# Mutational analysis of a nanobody against a winged helix-turn-helix protein

The target is a winged helix-turn-helix domain-containing protein, and the sequence used may represent a single domain. The site comprises its N-terminal strand, one face of the following helix, and a neighbouring surface that includes the C-terminal strand.

Target sequence: MEKATEIKLTKSEQRVFDYMVQFGSITSLEAITDLGNTRLSATIFTLKKKGVVIGGETITVTNRFKEKRYVKRYYIG

Starting binder, a 122-residue nanobody (VHH): EVQLLESGGGEVQPGGSLRLSCAASGFTLEDYILSWYRQAPGKQREWVSVIDGNDRTHYAESVKGRFTISRDNAKNTLYLQMSSLRAEDTAVYYCTSISSKVSSSGILRSYWGQGTLVTVKP

Predicted complex (target, then binder):
Amino acid sequence: MEKATEIKLTKSEQRVFDYMVQFGSITSLEAITDLGNTRLSATIFTLKKKGVVIGGETITVTNRFKEKRYVKRYYIG
Amino acid sequence: EVQLLESGGGEVQPGGSLRLSCAASGFTLEDYILSWYRQAPGKQREWVSVIDGNDRTHYAESVKGRFTISRDNAKNTLYLQMSSLRAEDTAVYYCTSISSKVSSSGILRSYWGQGTLVTVKP
């Protein structure tokens, strides 16, 4: 009786997943600075393809020059 | 044996409220990220809401302000409080879980319930 799905993650996928669990979300800047991952959107894509449901939202950040920038923030769910 | 069992569905008038429950057995919800999904007849399954192990919550835009996800770890139960219900909320609602911890071999486990029907009558 199959009630569970097992999903095998690569090391890169595991690091991104664990980051989202620990901190609630991840952006591309955080992936680079905290994980050394320069391809967050590709990692998110493969996680989704494997069945990990990942949502996203666009957030507004303000840089040191007071310019508004729009970044994607991903979360499990 | 691991199971998620949804309950609390039924028929309600527009503007009404229902509370869905999802009882877990065979594992502790505390270590899981928990979600609700729904599927209306003839449509793709859509995500509704999530609550993680630190009680961070997110909602689909279509349900924000009307639905509240919560859990009671002592009862090992996930809830969805639905209010201001509309005809477009009619669907089979599924609870789901995914482990918040990846195993040493890189494996996550994910579980799905069988669903409970919510019908919002005109």

Numbering is sequential along each chain and follows no antibody scheme. Residues belong to the binder unless labelled as the target's. All structures and binding effects are model predictions, and experiments might show otherwise.

Initially, CDR3 runs along the target's N-terminal strand, with G106, L108 and S110 forming backbone hydrogen bonds to target L9, I7 and T5. V102 and R56 meet the helix, while I33, W47, V50 and H58 cover the C-terminal strand. Each variant is made from, and compared with, the best design so far, called the working design.

## 1. R56S/G106E/I107W

R56S/G106E/I107W is a large predicted loss for binding. Beforehand, R56 in CDR2 hydrogen-bonds to the backbone of target Q22, G106 pairs with target L9, and I107 lies against target E6 and K8. The variant has no reliable modelled placement, so the loss cannot be traced to one mutation. The starting design is retained.

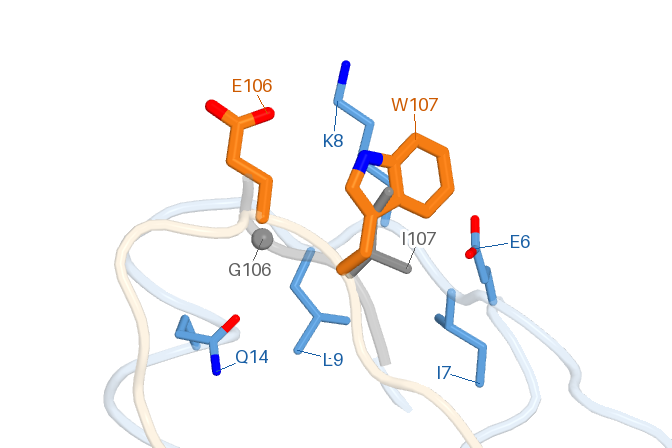
I107W and G106E beside target E6, K8 and L9, with old side chains in gray, new ones in orange and target residues in blue. Here and below, any dashes link polar atoms that lie close in one sampled model; the description keeps to bonds found in a majority of the models.

## 2. S110L

With S110L in CDR3, predicted affinity improves. Leucine keeps the backbone bond to target T5 and adds side-chain contact with target I7, suggesting that a nonpolar group suits this strand surface better than a small hydroxyl. Elsewhere, E1 reaches target M1, R109 meets target A4, and S35 bonds to the backbone of target G77. The variant becomes the working design.

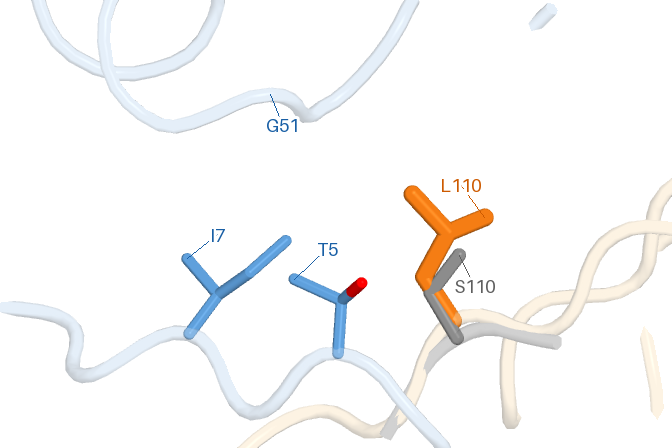
S110L with target T5, I7 and G51.

## 3. H58R/I98L/S99D

When H58R/I98L/S99D is introduced, the modelled complex is tighter. In CDR2, arginine preserves histidine's contact with target Y75. In CDR3, residue 98 shifts from target V52 to target F17, an aromatic partner well suited to leucine, while residue 99 stays peripheral. I33 also reaches target F17, although W47 and V50 leave target Y75. No mutation can be credited individually, and all three are carried forward.

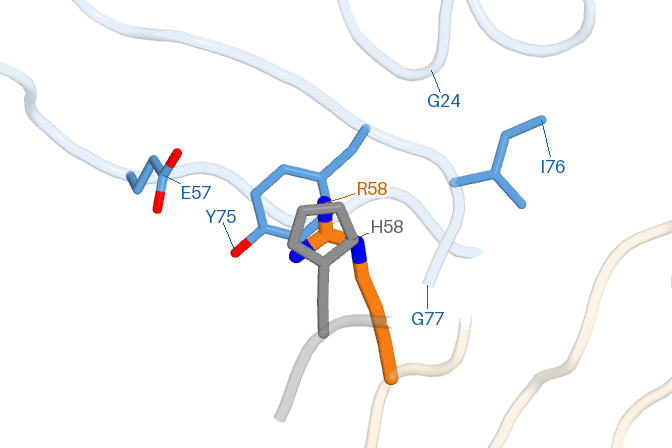
H58R with target G24, Y75, I76 and G77.

## 4. K101R/V102N/R109K

For K101R/V102N/R109K, all in CDR3, predicted binding suffers. Polar asparagine gives up valine's contacts with target Q14 and F17, and K109 touches target E6 without arginine's salt bridge. Residue 101 loses its marginal contact with target D18. Any of these may contribute, and a new hydrogen bond from S103 to target D18 apparently fails to compensate. The variant is dropped.

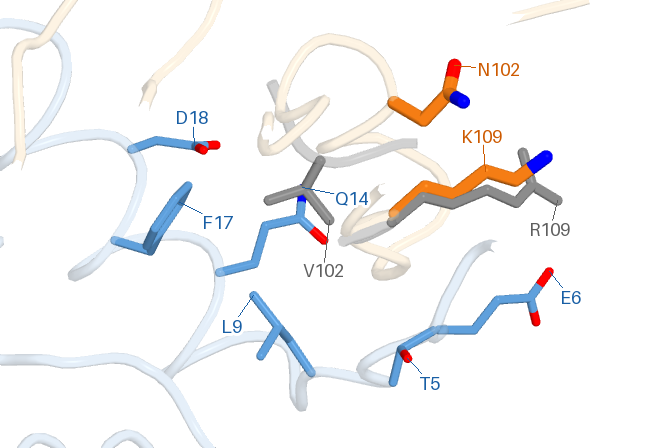
R109K and V102N with target E6, Q14 and F17.

## 5. V102P

V102P is predicted to be roughly binding-neutral. Proline rests against target Q14 and F17 as valine does, so either compact, nonpolar residue appears to fit this helix face. R56 gains a hydrogen bond to the backbone of target Q22 without evident benefit. The working design keeps valine.

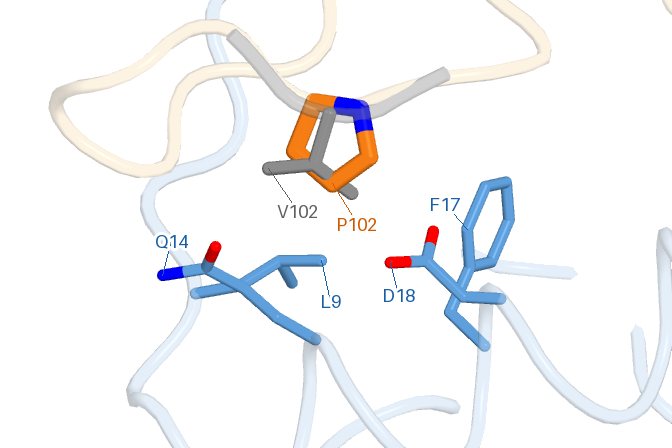
V102P with target L9, Q14, F17 and D18.

## 6. D52M

With D52M in CDR2, computed affinity stays about the same. Aspartate makes no lasting contact, whereas methionine reaches the hydrophobic target residues V21 and I76. The contacts do not explain why this brings no gain, and the mutation is not kept.

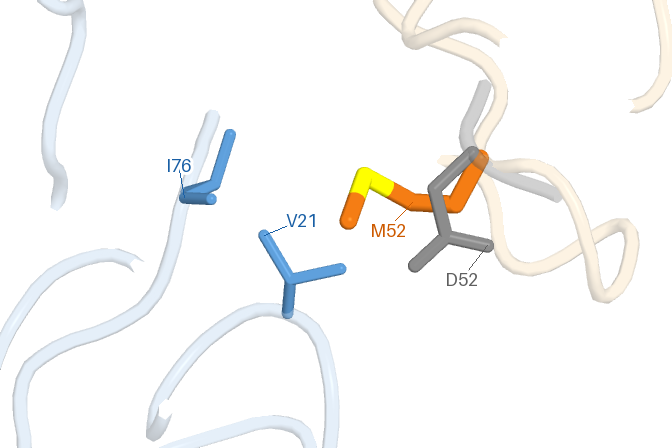
D52M with target V21 and I76.

## 7. V50F

When V50F is introduced into CDR2, the predicted complex is weaker. Valine only grazes target I76 and G77, while phenylalanine makes fuller contact with both. A rigid ring may be hard to accommodate here, although the contacts alone do not account for the loss. Valine stays.

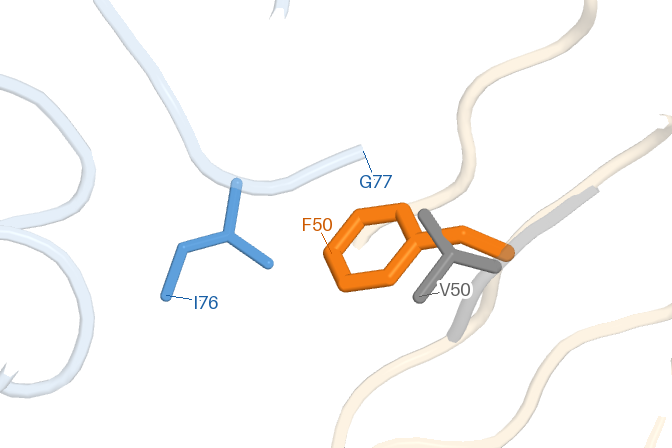
V50F with target I76 and G77.

## 8. R56K/R58H/G106L/R109G

For R56K/R58H/G106L/R109G, predicted binding suffers severely. The replaced arginines supply a hydrogen bond to the backbone of target V21 (R56), contact with target Y75 (R58) and a salt bridge to target E6 (R109). The strand-pairing G106 also acquires a bulky side chain. No dependable bound structure emerges to separate these effects, and the variant is discarded.

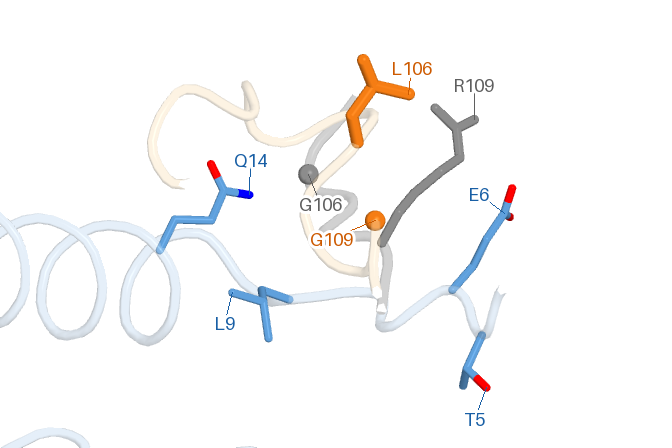
G106L and R109G laid onto the working design's pose, with target T5, E6, L9 and Q14.

## 9. R58F

R58F is a predicted loss for binding. Both side chains lie against target Y75, so the contacts leave the difference unexplained. Arginine's charge or flexible reach may suit the tyrosine ring and nearby chain end better than a neutral aromatic group does. R58 is retained.

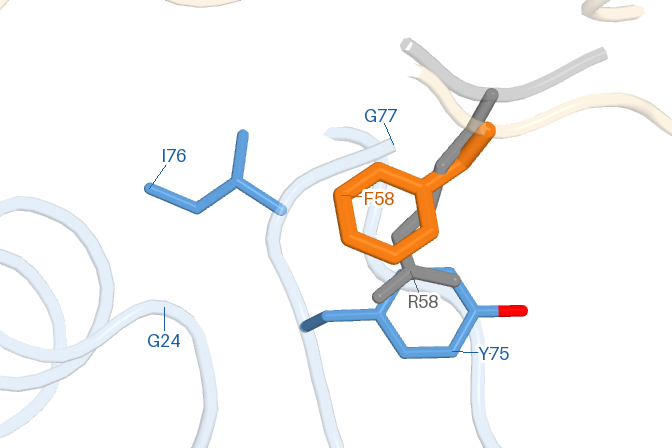
R58F with target G24, Y75, I76 and G77.

## 10. L29V/V50M/S100M/V102P

With L29V/V50M/S100M/V102P, predicted affinity improves. Two glancing contacts become firmer: M50 settles against target I76 and G77, and M100 in CDR3 against target V21. P102 preserves contact with target Q14 and F17, and residue 29 in CDR1 remains outside the interface. Flexible, nonpolar methionines plausibly fill space left by smaller residues, but neither is tested alone. All four mutations enter the working design.

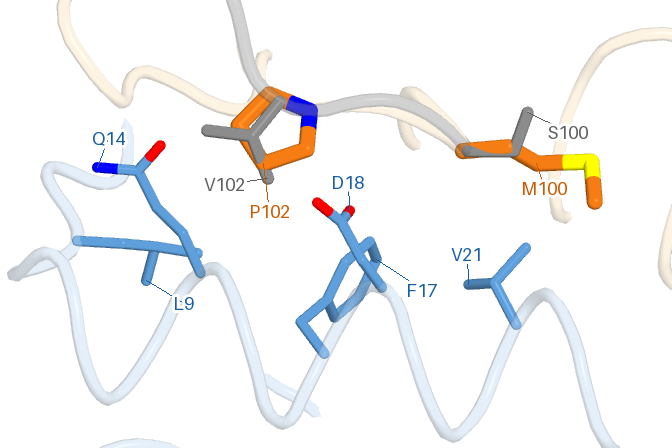
V102P and S100M with target Q14, F17, D18 and V21.

## 11. I33L/N54L/L108Y

When I33L/N54L/L108Y is introduced, the modelled complex is weaker. Residue 33 in CDR1 still meets target I76, and residue 54 in CDR2 loses a faint contact with target V21. Y108 keeps leucine's interactions and adds hydrogen bonds to target Q14 and D18, but P102 leaves target Q14 and F17. The larger tyrosine may compete with proline for this surface. The mutations are not adopted.

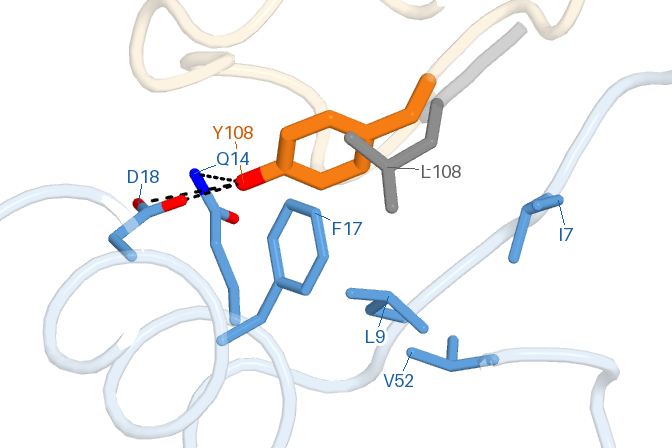
L108Y with target L9, Q14, F17 and D18.

## 12. I33V/R58G/L108T/R109K

For I33V/R58G/L108T/R109K, computed binding deteriorates sharply. Smaller residues replace those touching target I76 (I33), target Y75 and G77 (R58), and target L9 and F17 (L108). R109 by now only skims the target. Lost packing is a plausible cause, but the variant's position is too uncertain to confirm it. The working design stands.

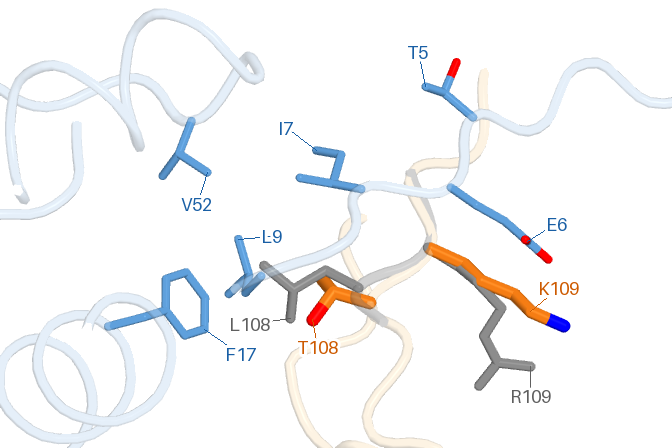
L108T and R109K laid onto the working design's pose, with target E6, I7, L9 and F17.

## 13. R58I/M100L/P102L/R109Y

R58I/M100L/P102L/R109Y is a large loss for predicted binding. I58 keeps target Y75 but loses target G77, and L102 disengages from the helix. M50 also leaves the C-terminal strand, and the backbone of S105 loses its bond to target K8. These losses appear to outweigh new contact between L100 and target F17 and a hydrogen bond from Y109 to target E6. The variant is dropped.

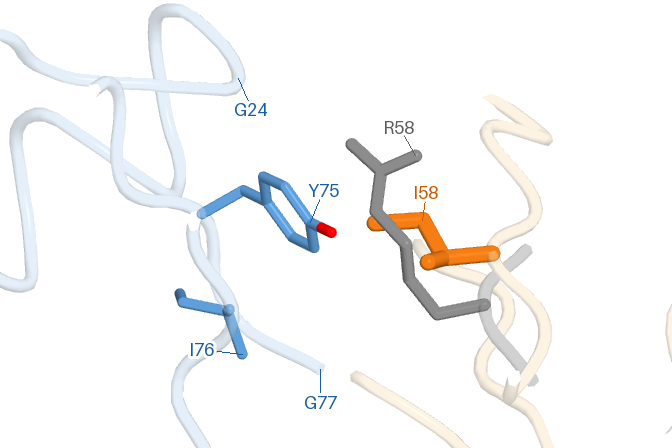
R58I with target G24, Y75, I76 and G77.

## 14. K101Q

With K101Q, predicted affinity worsens. Lysine only brushes target F17 and D18, while glutamine makes no persistent contact, and the bond from S105 to target K8 disappears. Lysine may help position the loop or attract acidic target D18. Charge may not suffice, since arginine also disengages among the mutations of variant 4. K101 stays.

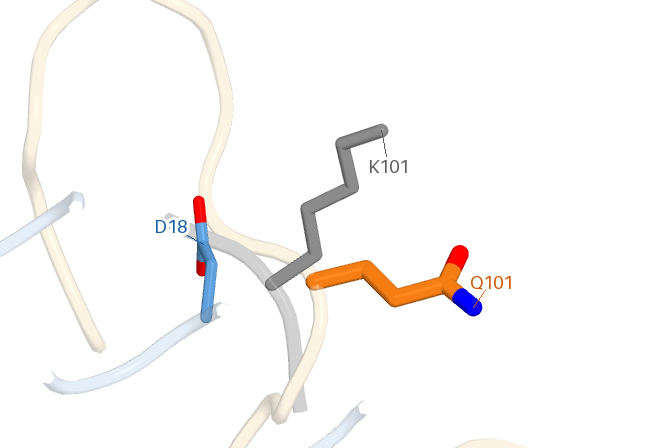
K101Q with target D18.

## 15. I33W/S105Q/R109L

When I33W/S105Q/R109L is introduced, the predicted complex is much weaker. Tryptophan reaches target V21 as well as target I76, and L109 lies against target E6. However, residue 105 loses its bond to target K8, R56 leaves target G24, and P102 leaves target Q14 and F17. This pattern suggests that the loops shift on the target. None of the mutations is kept.

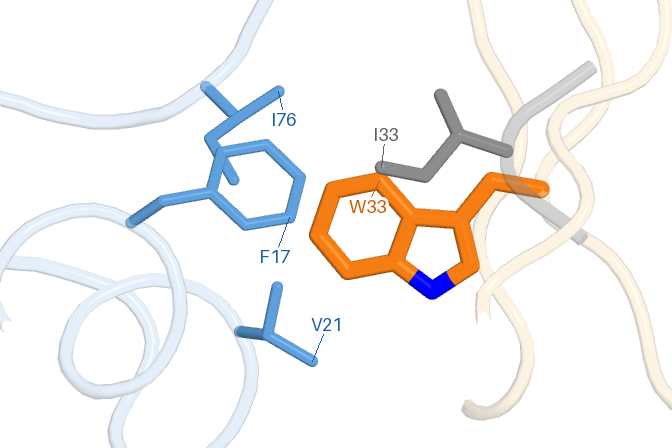
I33W with target F17, V21 and I76.

## 16. M50I/R56L/R58Y/G106S

For M50I/R56L/R58Y/G106S, expected binding suffers greatly. M50 and R58 previously cover the C-terminal strand, and G106 pairs with target L9. Leucine's side chain cannot reproduce the hydrogen bond from R56 to the backbone of target V21. Without a trustworthy model of the complex, individual effects remain unresolved, and the working design is unchanged.

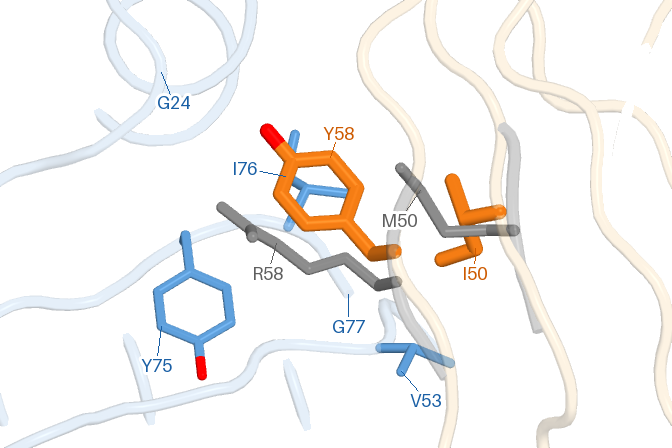
R58Y and M50I with target Y75, I76 and G77.

## 17. P102L/G106I/L108N

P102L/G106I/L108N is a major predicted loss for binding. Backbone pairing survives at 106 and 108, so it does not strictly require glycine. N108 exchanges nonpolar contact with target L9 and F17 for hydrogen bonds to target I7 and Q14, while L102 comes away from the helix. Uncovering this hydrophobic patch may contribute to the loss. The variant is discarded.

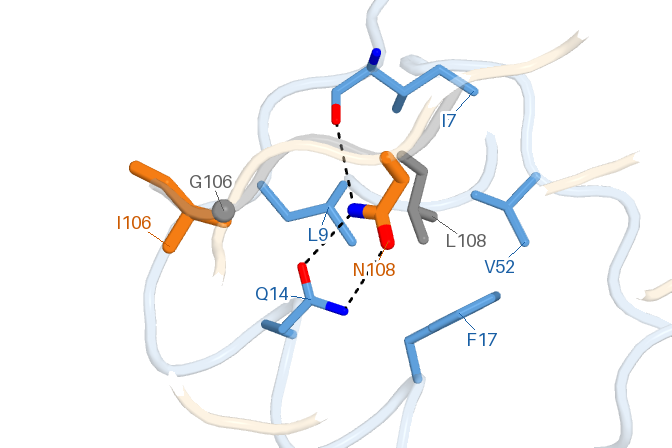
L108N and G106I with target I7, L9, Q14 and F17.

## 18. M100Y

With M100Y, computed affinity worsens. Tyrosine retains contact with target V21 and adds target F17, but P102 loses target Q14 and F17, and M50 loses target I76. The ring seems to gain its contact at the expense of other binder residues. Methionine is retained.

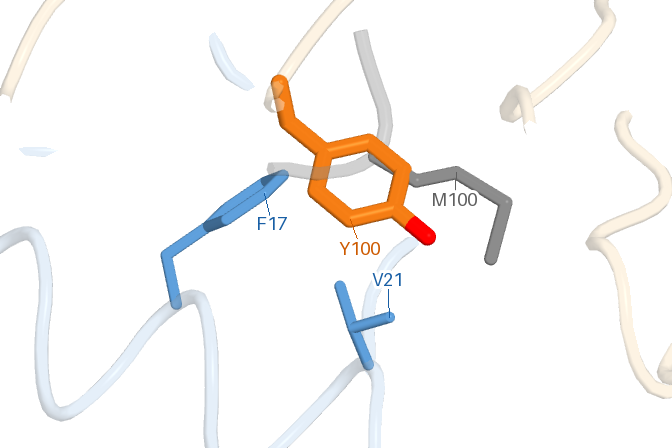
M100Y with target F17 and V21.

## Resulting design and target preferences

The best design is variant 10, which carries L29V/V50M/H58R/I98L/S99D/S100M/V102P/S110L. It is predicted to bind far better than the starting nanobody, and its interface is modelled with confidence.

Final sequence: EVQLLESGGGEVQPGGSLRLSCAASGFTVEDYILSWYRQAPGKQREWVSMIDGNDRTRYAESVKGRFTISRDNAKNTLYLQMSSLRAEDTAVYYCTSLDMKPSSSGILRLYWGQGTLVTVKP

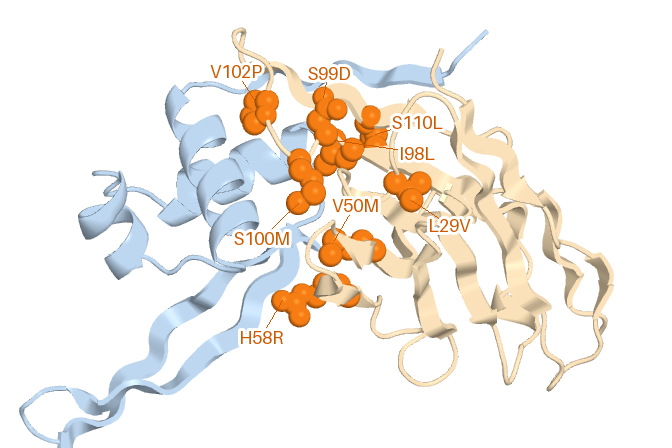
The whole final complex, with the target in pale blue, the binder in pale orange and side chains that differ from the start as orange spheres.

The predictions favor a CDR3 whose backbone pairs with the target's N-terminal strand through G106, L108 and L110, extended by framework W112. Leucine at 110 is the only improvement isolated in a single mutation. On the hydrophobic surface formed by target L9, F17 and V21, they favor moderately sized nonpolar residues: L98, M100, L108, and proline or valine at 102. Lysine is preferred to glutamine at nearby position 101.

At the target's C-terminal strand, the favored arrangement has aliphatic I33, flexible M50 and positively charged R58. Framework Y37 and W47 cover target V53, and R56 donates a hydrogen bond to the end of the helix.

The predictions disfavor phenylalanine at 50 or 58 and tyrosine at 100. Variants altering I33, R56, G106, L108 or R109 always fare worse, though none of these positions is changed alone. Extra contacts are not reliably rewarded, particularly when existing ones on the target helix are lost in exchange.